# Designing a minibinder for a Trueperella MarR regulator

The target is a MarR family winged helix-turn-helix transcriptional regulator from Trueperella, possibly a single domain of it. Its binding site spans helices, strands and connecting loops, mixing hydrophobic side chains with polar groups.

Target sequence: MQKISPHQETKYVVVDALRRFSEIAEQAIDMGAAGKHIHRTDMRTLSILQRNFANGKDVTTSSIARALGISAPSATSLVDRLESRGHAQRMRSTIDRRIVNVLPTATALQEARDIFLPISQAILESLDGFSEQELTVASEVLSSAAKALEKHIDAQRE

Starting binder, 64 residues: SEEEGIQRKWQKEILALLAKLAEEVGAEEAKRLAEELRRTREFGAFVKVAQKLTATILKHQPLF

Predicted complex (target, then binder):
């Protein structure tokens, strides 16, 4: 019987650590979101909305539908829910008033921050004991794994 | 107008956000942007400041 090499064993240790982190991070986010009565789809939509807004890109209900892979009526219902909770606001385009843009609110920024900042700070504090070189190597390893998953996802969507 | 309503709501809500940012990473820059946002009268300029503030806040929320 051939043994798994030390290098192969170490790769499995890294992959197991990634699996555990993913599970625990998801749980932490779910607990924070549940405390604010925010659904997972709403949180993903807010991320899309705020990141596009930060980059000067317009968002419409149609662009939300495409980004999430949901129907137009479902995207409309989602934006209605965000607006009723004060997380988003519709505004007609000044260029073409048939177009209705969706803008985030400062309230949405605050609530996303309330969930994600404490989680991010806890992780950052846990890293205080590592050198810059160690963190750089870790960053490269994690980026390689993330790119491999992105490539896998892209291949599945074809 | 819709623009005036959106701008007033952002300006009101930013005061609460500032109170929570006071001693955190990026607080000086975020405070500066929020003060600029409150002083901005023209909607197009307001939107640009709000976009910069959003980008600054998102920088400190890498899991979002």
């Amino acid at each position: 019987m051939q043994k798994i090499s030390p290098h192969q064993e170490t790769k499995y240790v890294v992959v197991d650590a990634l699996r555990r982190f993913s599970e625990i991070a998801e749980q932490a986010i779910d607990m924070g979101a549940a405390g604010k009565h925010i659904h997972r789809t709403d949180m993903r939509t807010l991320s899309i909305l705020q990141r596009n807004f930060a980059n000067g890109k317009d968002v419409t209900t149609s662009s939300i539908a495409r980004a999430l892979g949901i129907s137009a009526p479902s995207a409309t219902s989602l934006v209605d829910r965000l607006e009723s909770r004060g997380h988003a606001q519709r505004m007609r385009s000044t260029i073409d008033r048939r177009i209705v843009n969706v803008l985030p609110t400062a309230t949405a920024l605050q609530e996303a921050r309330d969930i994600f900042l404490p989680i991010s700070q806890a992780i950052l504090e846990s890293l205080d004991g590592f050198s810059e070189q160690e963190l750089t190597v870790a960053s490269e390893v994690l980026s390689s794994a993330a790119k491999a998953l992105e490539k896998h996802i892209d291949a599945q969507r074809e | 107008s819709e623009e005036e309503g959106i701008q007033r709501k952002w300006q009101k809500e930013i005061l609460a956000l500032l109170a929570k940012l006071a001693e955190e990473v990026g607080a000086e820059e975020a405070k500066r942007l929020a003060e600029e946002l409150r002083r901005t009268r023209e909607f197009g300029a307001f939107v640009k400041v709000a976009q910069k503030l959003t980008a600054t806040i998102l920088k400190h929320q890498p899991l979002f």

All structures and binding effects described here are computed, not measured.

Initially, the binder's first helix sets Trp10 against target Phe53 and the stretch from Pro104 to Leu109. Its third helix also meets target Phe53, and its tail loop reaches target Phe116. Each variant carries substitutions in the binder and is compared with the baseline, the best design so far.

## 1. What does tyrosine in place of Thr54 do?

Result: Predicted binding is essentially unchanged, and the baseline stays. In the third helix, tyrosine gives up threonine's contact with target Gln50 but hydrogen-bonds to the target backbone from Pro104 to Ala106. The binder shifts and its Glu2 disengages, which may offset the gain.

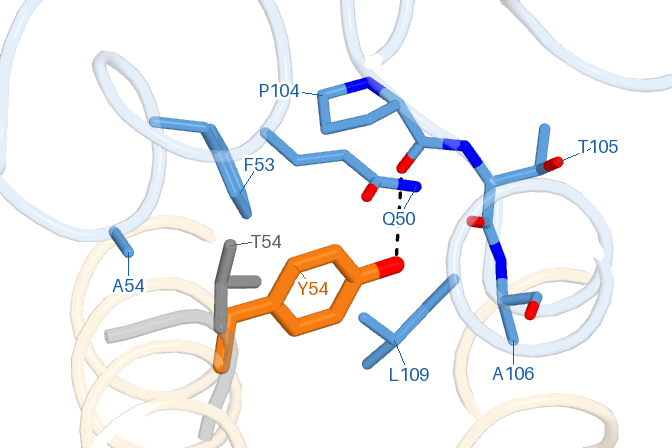
Tyrosine (orange) in place of Thr54 (gray), with target residues in blue, including Phe53, Pro104 and Ala106. Throughout, dashed lines are the polar contacts of just the one model drawn; some don't hold up in repeat predictions, and the text doesn't count them.

## 2. How does isoleucine in place of Glu2 fare?

Result: The variant is predicted to bind worse and is dropped. Early in the first helix, glutamate rests against target Met91 and hydrogen-bonds to the backbone of target Arg92. Isoleucine's side chain cannot form that bond and finds no lasting partner, a plausible reason for the decline.

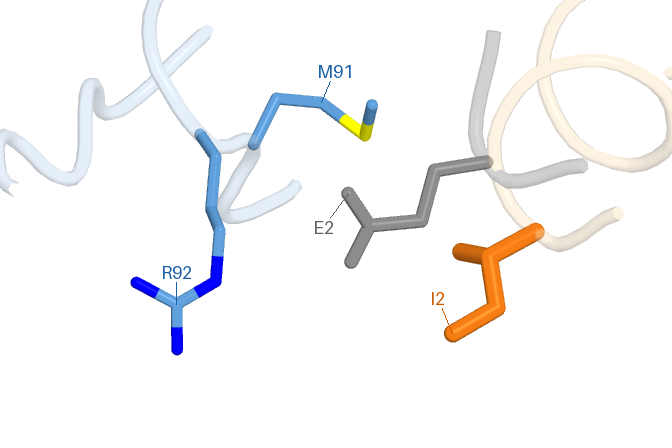
Isoleucine in place of Glu2, with target Met91 and Arg92.

## 3. What follows from isoleucine in place of Ala50?

Result: The substitution is computed to be unfavorable, so alanine stays. Either third-helix residue touches target Phe53, but the bulkier isoleucine seems to displace the binder, whose Glu2 and Trp10 lose their hydrogen bonds to the target backbone.

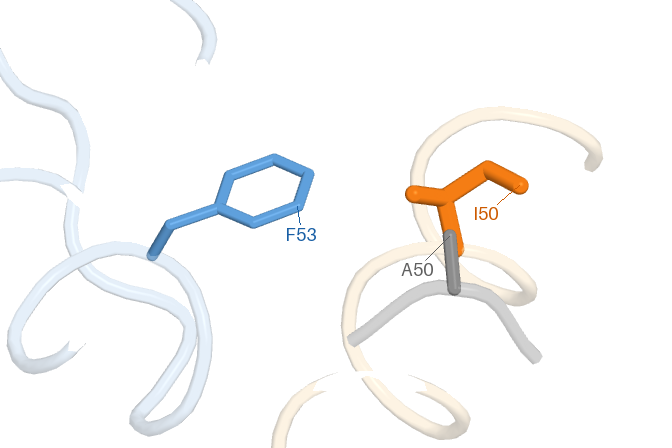
Isoleucine in place of Ala50, with target Phe53.

## 4. What about methionine in place of Ile14, lysine in place of Glu36 and glycine in place of Ala55?

Result: Predicted binding is improved, making this the new baseline. Where isoleucine has no stable contact, flexible methionine reaches from the first helix to target Thr105, Ala106 and Leu109. Binder position 36, in the second helix, stays off the interface, and position 55, in the third, only grazes it. The added packing may explain the gain, but the binder also moves and no substitution is tested alone.

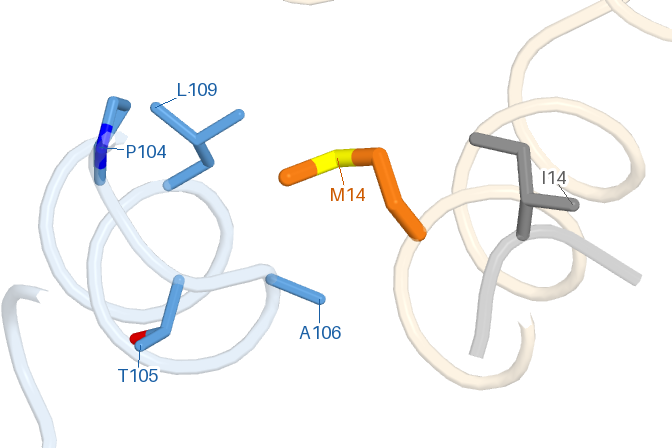
Methionine in place of Ile14, with target Thr105, Ala106 and Leu109 and the old binder overlaid on the new pose.

## 5. What does lysine in place of Leu63 do?

Result: It is predicted to be tolerated, leaving the baseline as it is. The tail leucine lies against target Ala112 and Phe116, whereas lysine settles on nothing. Binder Pro62 now meets target Phe116, perhaps compensating.

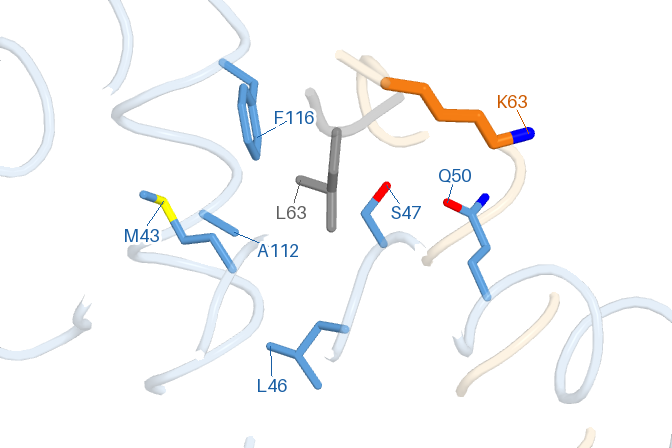
Lysine in place of Leu63, with target residues including Ala112 and Phe116.

## 6. How does serine in place of Leu63 fare?

Result: Predicted binding is again about the same, and leucine stays. Small, polar serine loses the same packing with nothing gained elsewhere, suggesting that these leucine contacts contribute little.

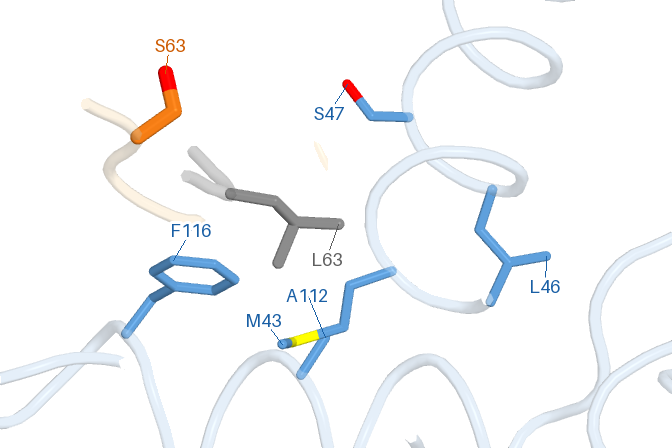
Serine in place of Leu63, with target residues including Ala112 and Phe116.

## 7. What follows from leucine in place of Phe64?

Result: The substitution is computed to be roughly neutral and is not kept. The terminal phenylalanine now occupies a hydrophobic pocket of target Phe21, Ala25, Ile29, Phe116, Ile119 and Ile123. Leucine, also hydrophobic, reaches only target Ile29 and Phe116. The contacts do not explain why this costs so little.

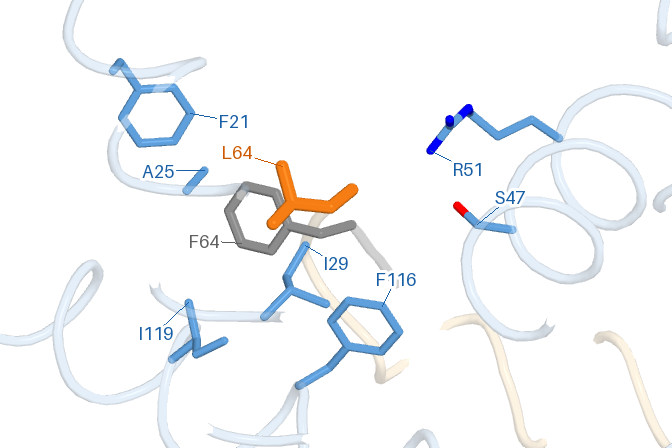
Leucine in place of Phe64, with target residues including Phe21, Ile29 and Phe116.

## 8. What about isoleucine in place of Gln7, arginine in place of Thr54 and isoleucine in place of Gly55?

Result: Predicted binding is sharply reduced, and the baseline stands. Binder Ile7 packs against target Met91, which glutamine only brushes. In the third helix, position 54 trades target Pro104 for Gln50, and position 55 loses its faint contacts. Neighboring bulky residues may fit poorly there, although their effects cannot be separated.

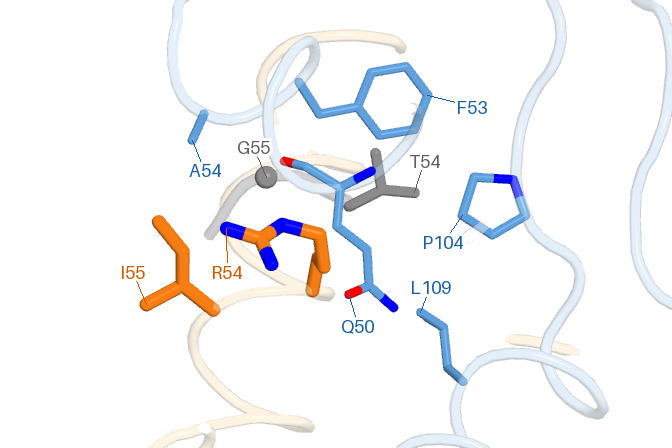
Arginine in place of Thr54 and isoleucine in place of Gly55, with target residues including Gln50, Phe53 and Pro104.

## 9. What does asparagine in place of Lys48 do?

Result: It is predicted to be tolerated but is not adopted. Neither side chain engages the target from this third-helix position, so the positive charge appears dispensable.

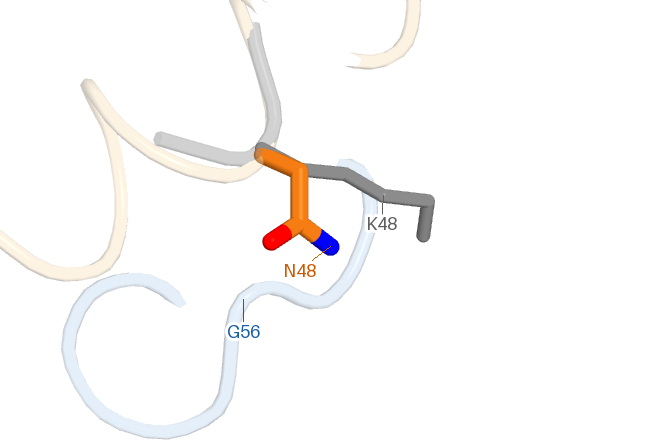
Asparagine in place of Lys48, with target Gly56.

## 10. How does phenylalanine in place of Gln61 fare?

Result: The substitution is predicted to be advantageous and joins the baseline. In the tail, glutamine touches only target Arg113, while phenylalanine also covers target Ala112 and Leu117. An aromatic ring probably suits this largely nonpolar patch better than an amide does.

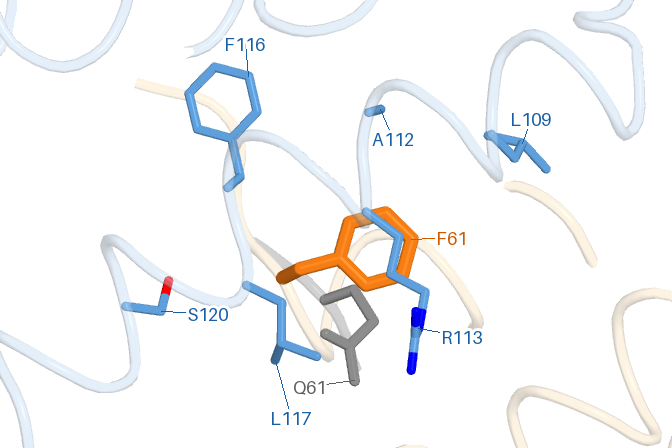
Phenylalanine in place of Gln61, with target residues including Ala112, Arg113 and Leu117.

## 11. What follows from tryptophan in place of Phe46 and valine in place of Gln51?

Result: The variant is predicted to bind far worse and is discarded. Both positions lie in the third helix. Tryptophan keeps phenylalanine's contact with target Met91. Valine meets target Gly56 but loses glutamine's hydrogen bond to target Asn101 and packing against target Leu103. That loss, the larger ring or both could be responsible.

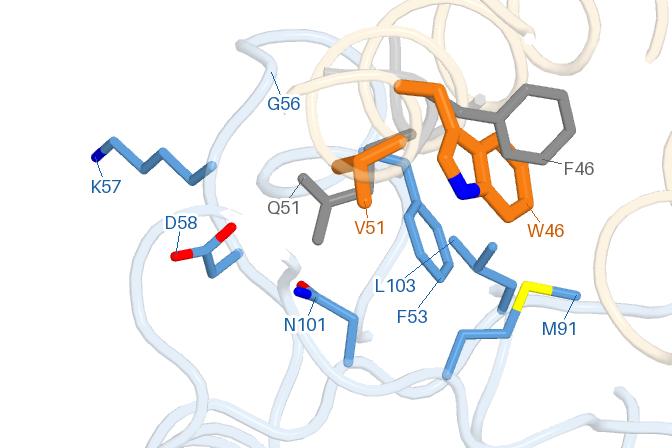
Valine in place of Gln51 and tryptophan in place of Phe46, with target residues including Met91, Asn101 and Leu103.

## 12. What about glutamine in place of Leu21 and asparagine in place of Leu58?

Result: The pair is computed to be favorable and enters the baseline. In the first helix, glutamine preserves leucine's contact with target Arg113. In the third, leucine's packing against target Gln50 and Leu109 gives way to glancing contacts. The binder repositions, bringing its Gln7 onto target Met91 and its Trp10 onto target Phe53. The benefit may come from this new seating.

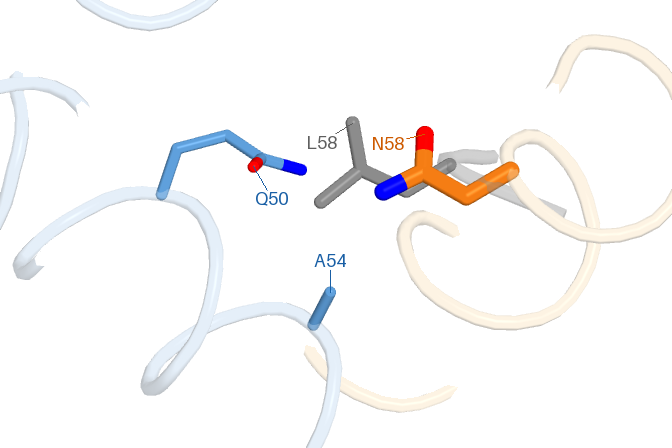
Asparagine in place of Leu58, with target Gln50 and Ala54 and the old binder overlaid on the new pose.

## 13. What do isoleucine in place of Met14 and alanine in place of Phe46 do?

Result: Predicted binding is practically unchanged, and neither is kept. The shorter isoleucine retains target Ala106 but loses target Thr105 and Leu109, so methionine's full reach seems nonessential here. Binder position 46 is now off the interface with either residue.

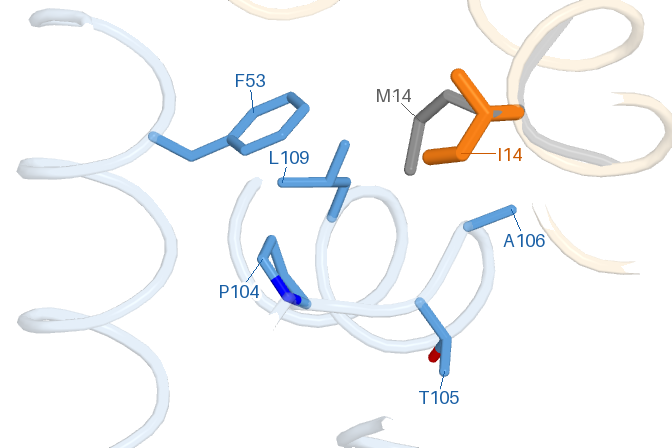
Isoleucine in place of Met14, with target residues including Thr105, Ala106 and Leu109.

## 14. How do aspartate in place of Met14, serine in place of Leu17 and tyrosine in place of Phe64 fare?

Result: Together they are predicted to be damaging and are dropped. Aspartate exchanges methionine's packing for a hydrogen bond to the backbone of target Ala106, and serine loses target Leu109 and Gln110. Tyrosine preserves the pocket packing. This points to the first helix's lost hydrophobic surface as the cause, without proving it.

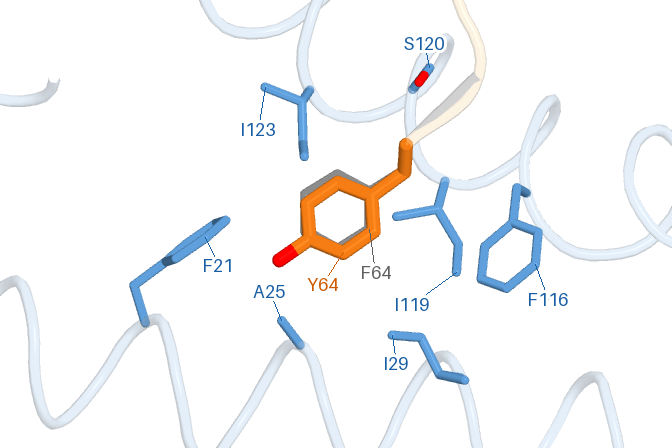
Tyrosine in place of Phe64, with target residues including Phe21, Phe116 and Ile123.

## 15. What follows from arginine in place of Glu42 and methionine in place of Phe64?

Result: Predicted binding is greatly reduced, so the baseline holds. Binder loop position 42 has no lasting contact before or after. Methionine touches only target Phe116 in the pocket, and the terminal backbone's hydrogen bonds disappear. Losing this anchor is a likely cause, though arginine may contribute.

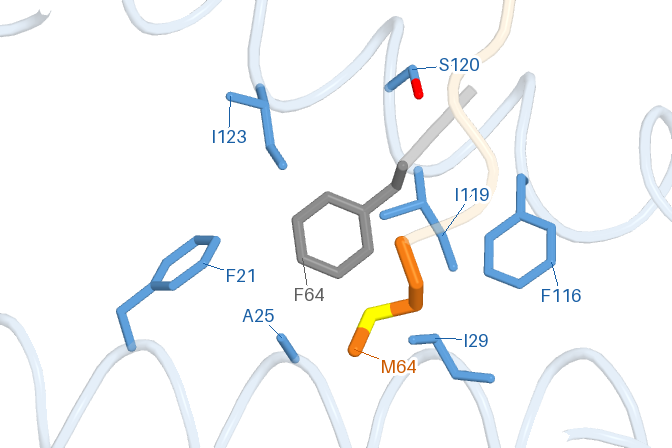
Methionine in place of Phe64, with target residues including Phe21, Phe116 and Ser120.

## 16. What about aspartate in place of Glu13 and leucine in place of Gln21?

Result: This variant is predicted to bind worse and is set aside. Local contacts offer no explanation, since first-helix position 13 still skims target Ala106 and position 21 still meets target Arg113. Elsewhere, binder Trp10 leaves target Phe53, hinting that the seating gained in variant 12 is partly undone.

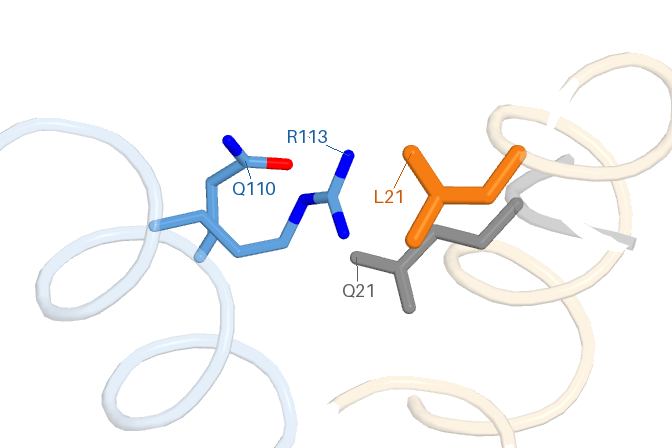
Leucine in place of Gln21, with target Gln110 and Arg113.

## 17. What do tryptophan in place of Leu17 and leucine in place of Gln51 do?

Result: The combination is computed to be unfavorable and is not retained. Both positions keep their partners, and tryptophan adds a hydrogen bond to target Gln110. However, binder Phe43 and Val47 lose their packing against target Leu103, which may outweigh that bond.

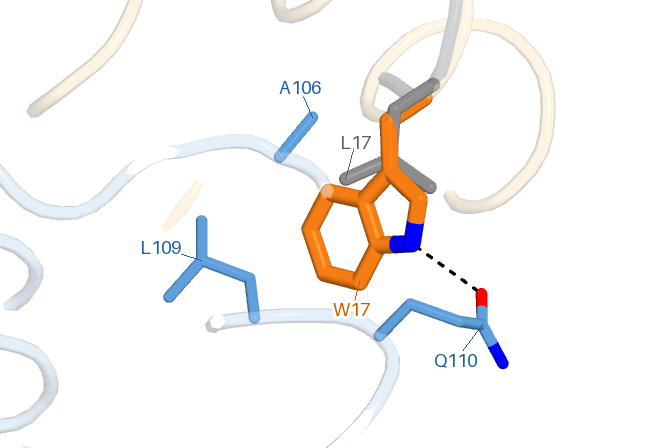
Tryptophan in place of Leu17, with target Ala106, Leu109 and Gln110.

## 18. How do isoleucine in place of Gly55, histidine in place of Pro62 and phenylalanine in place of Leu63 fare?

Result: Predicted binding is reduced, and the baseline remains. Isoleucine meets target Ala54 more fully than glycine does. Histidine touches target Leu124 but lacks proline's backbone hydrogen bond to target Ser120, while position 63 trades target Gln50, Arg113 and Leu117 for Phe116. Binder Phe64 also loses its backbone bond to target Phe116, so a rearranged tail may be responsible.

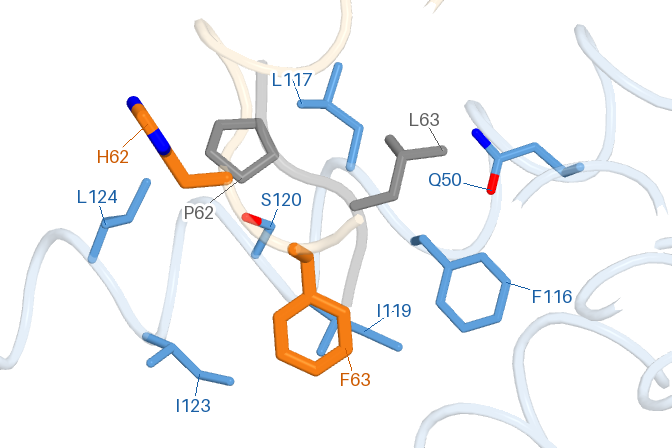
Phenylalanine in place of Leu63 and histidine in place of Pro62, with target residues including Phe116, Ser120 and Leu124.

## 19. What follows from phenylalanine in place of Met14 and alanine in place of Phe64?

Result: The pair is predicted to be damaging and is dropped. The new first-helix ring adds target Phe53 and Pro104 to methionine's contacts, but the terminal alanine loses both the pocket and the backbone hydrogen bonds. Extra helix packing apparently cannot make up for that.

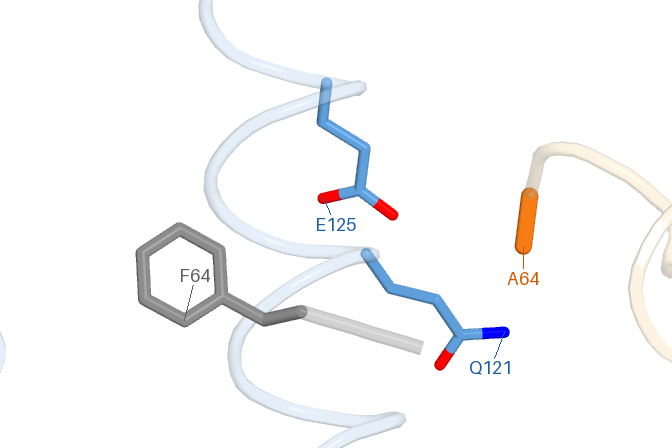
Alanine in place of Phe64, with target Gln121 and Glu125 and the old binder overlaid on the new pose.

## The best design and what the target wants

Variant 12 is the best overall and is predicted to bind far better than the starting design. It carries the new binder residues Met14, Gln21, Lys36, Gly55, Asn58 and Phe61, and its interface is modelled with confidence.

Final sequence: SEEEGIQRKWQKEMLALLAKQAEEVGAEEAKRLAEKLRRTREFGAFVKVAQKLTGTINKHFPLF

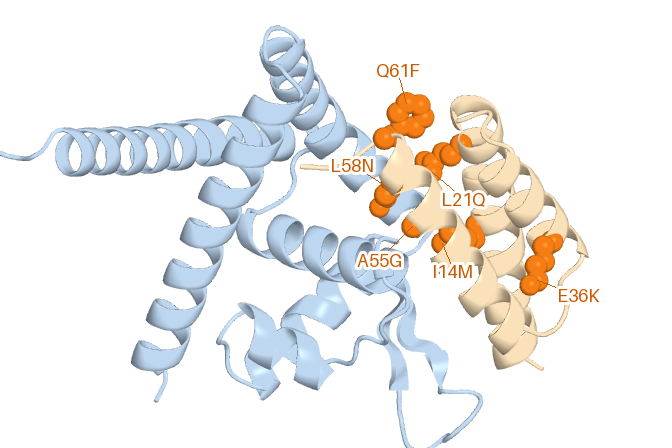
The final complex, with the target pale blue, the binder pale orange and side chains that differ from the start as orange spheres.

The predictions favor a hydrophobic face on the binder's first helix, with Trp10, Met14 and Leu17 covering target Phe53, Leu103, Ala106 and Leu109. On either side, binder Glu3 and Glu24 form salt bridges with target Arg97 and Arg113. In the third helix, the predictions favor a small residue at position 50 against target Phe53, while binder Phe43 and Val47 supply nonpolar packing against target Leu103. Polar residues at binder positions 21 and 58 are favored as a pair.

In the tail, the predictions favor phenylalanine at position 61, the only substitution advantageous on its own, and a large hydrophobic residue at position 64 for the pocket around target Phe116. Phenylalanine fills that pocket, although leucine is tolerated on an earlier baseline, as are polar replacements at binder positions 48 and 63.

The predictions argue against isoleucine at binder positions 2 and 50 of the starting design. Less certainly, since the substitutions come in groups, they disfavor small polar residues at 14 and 17, bulk at 55, aliphatic replacements for Gln51, and alanine or methionine at 64.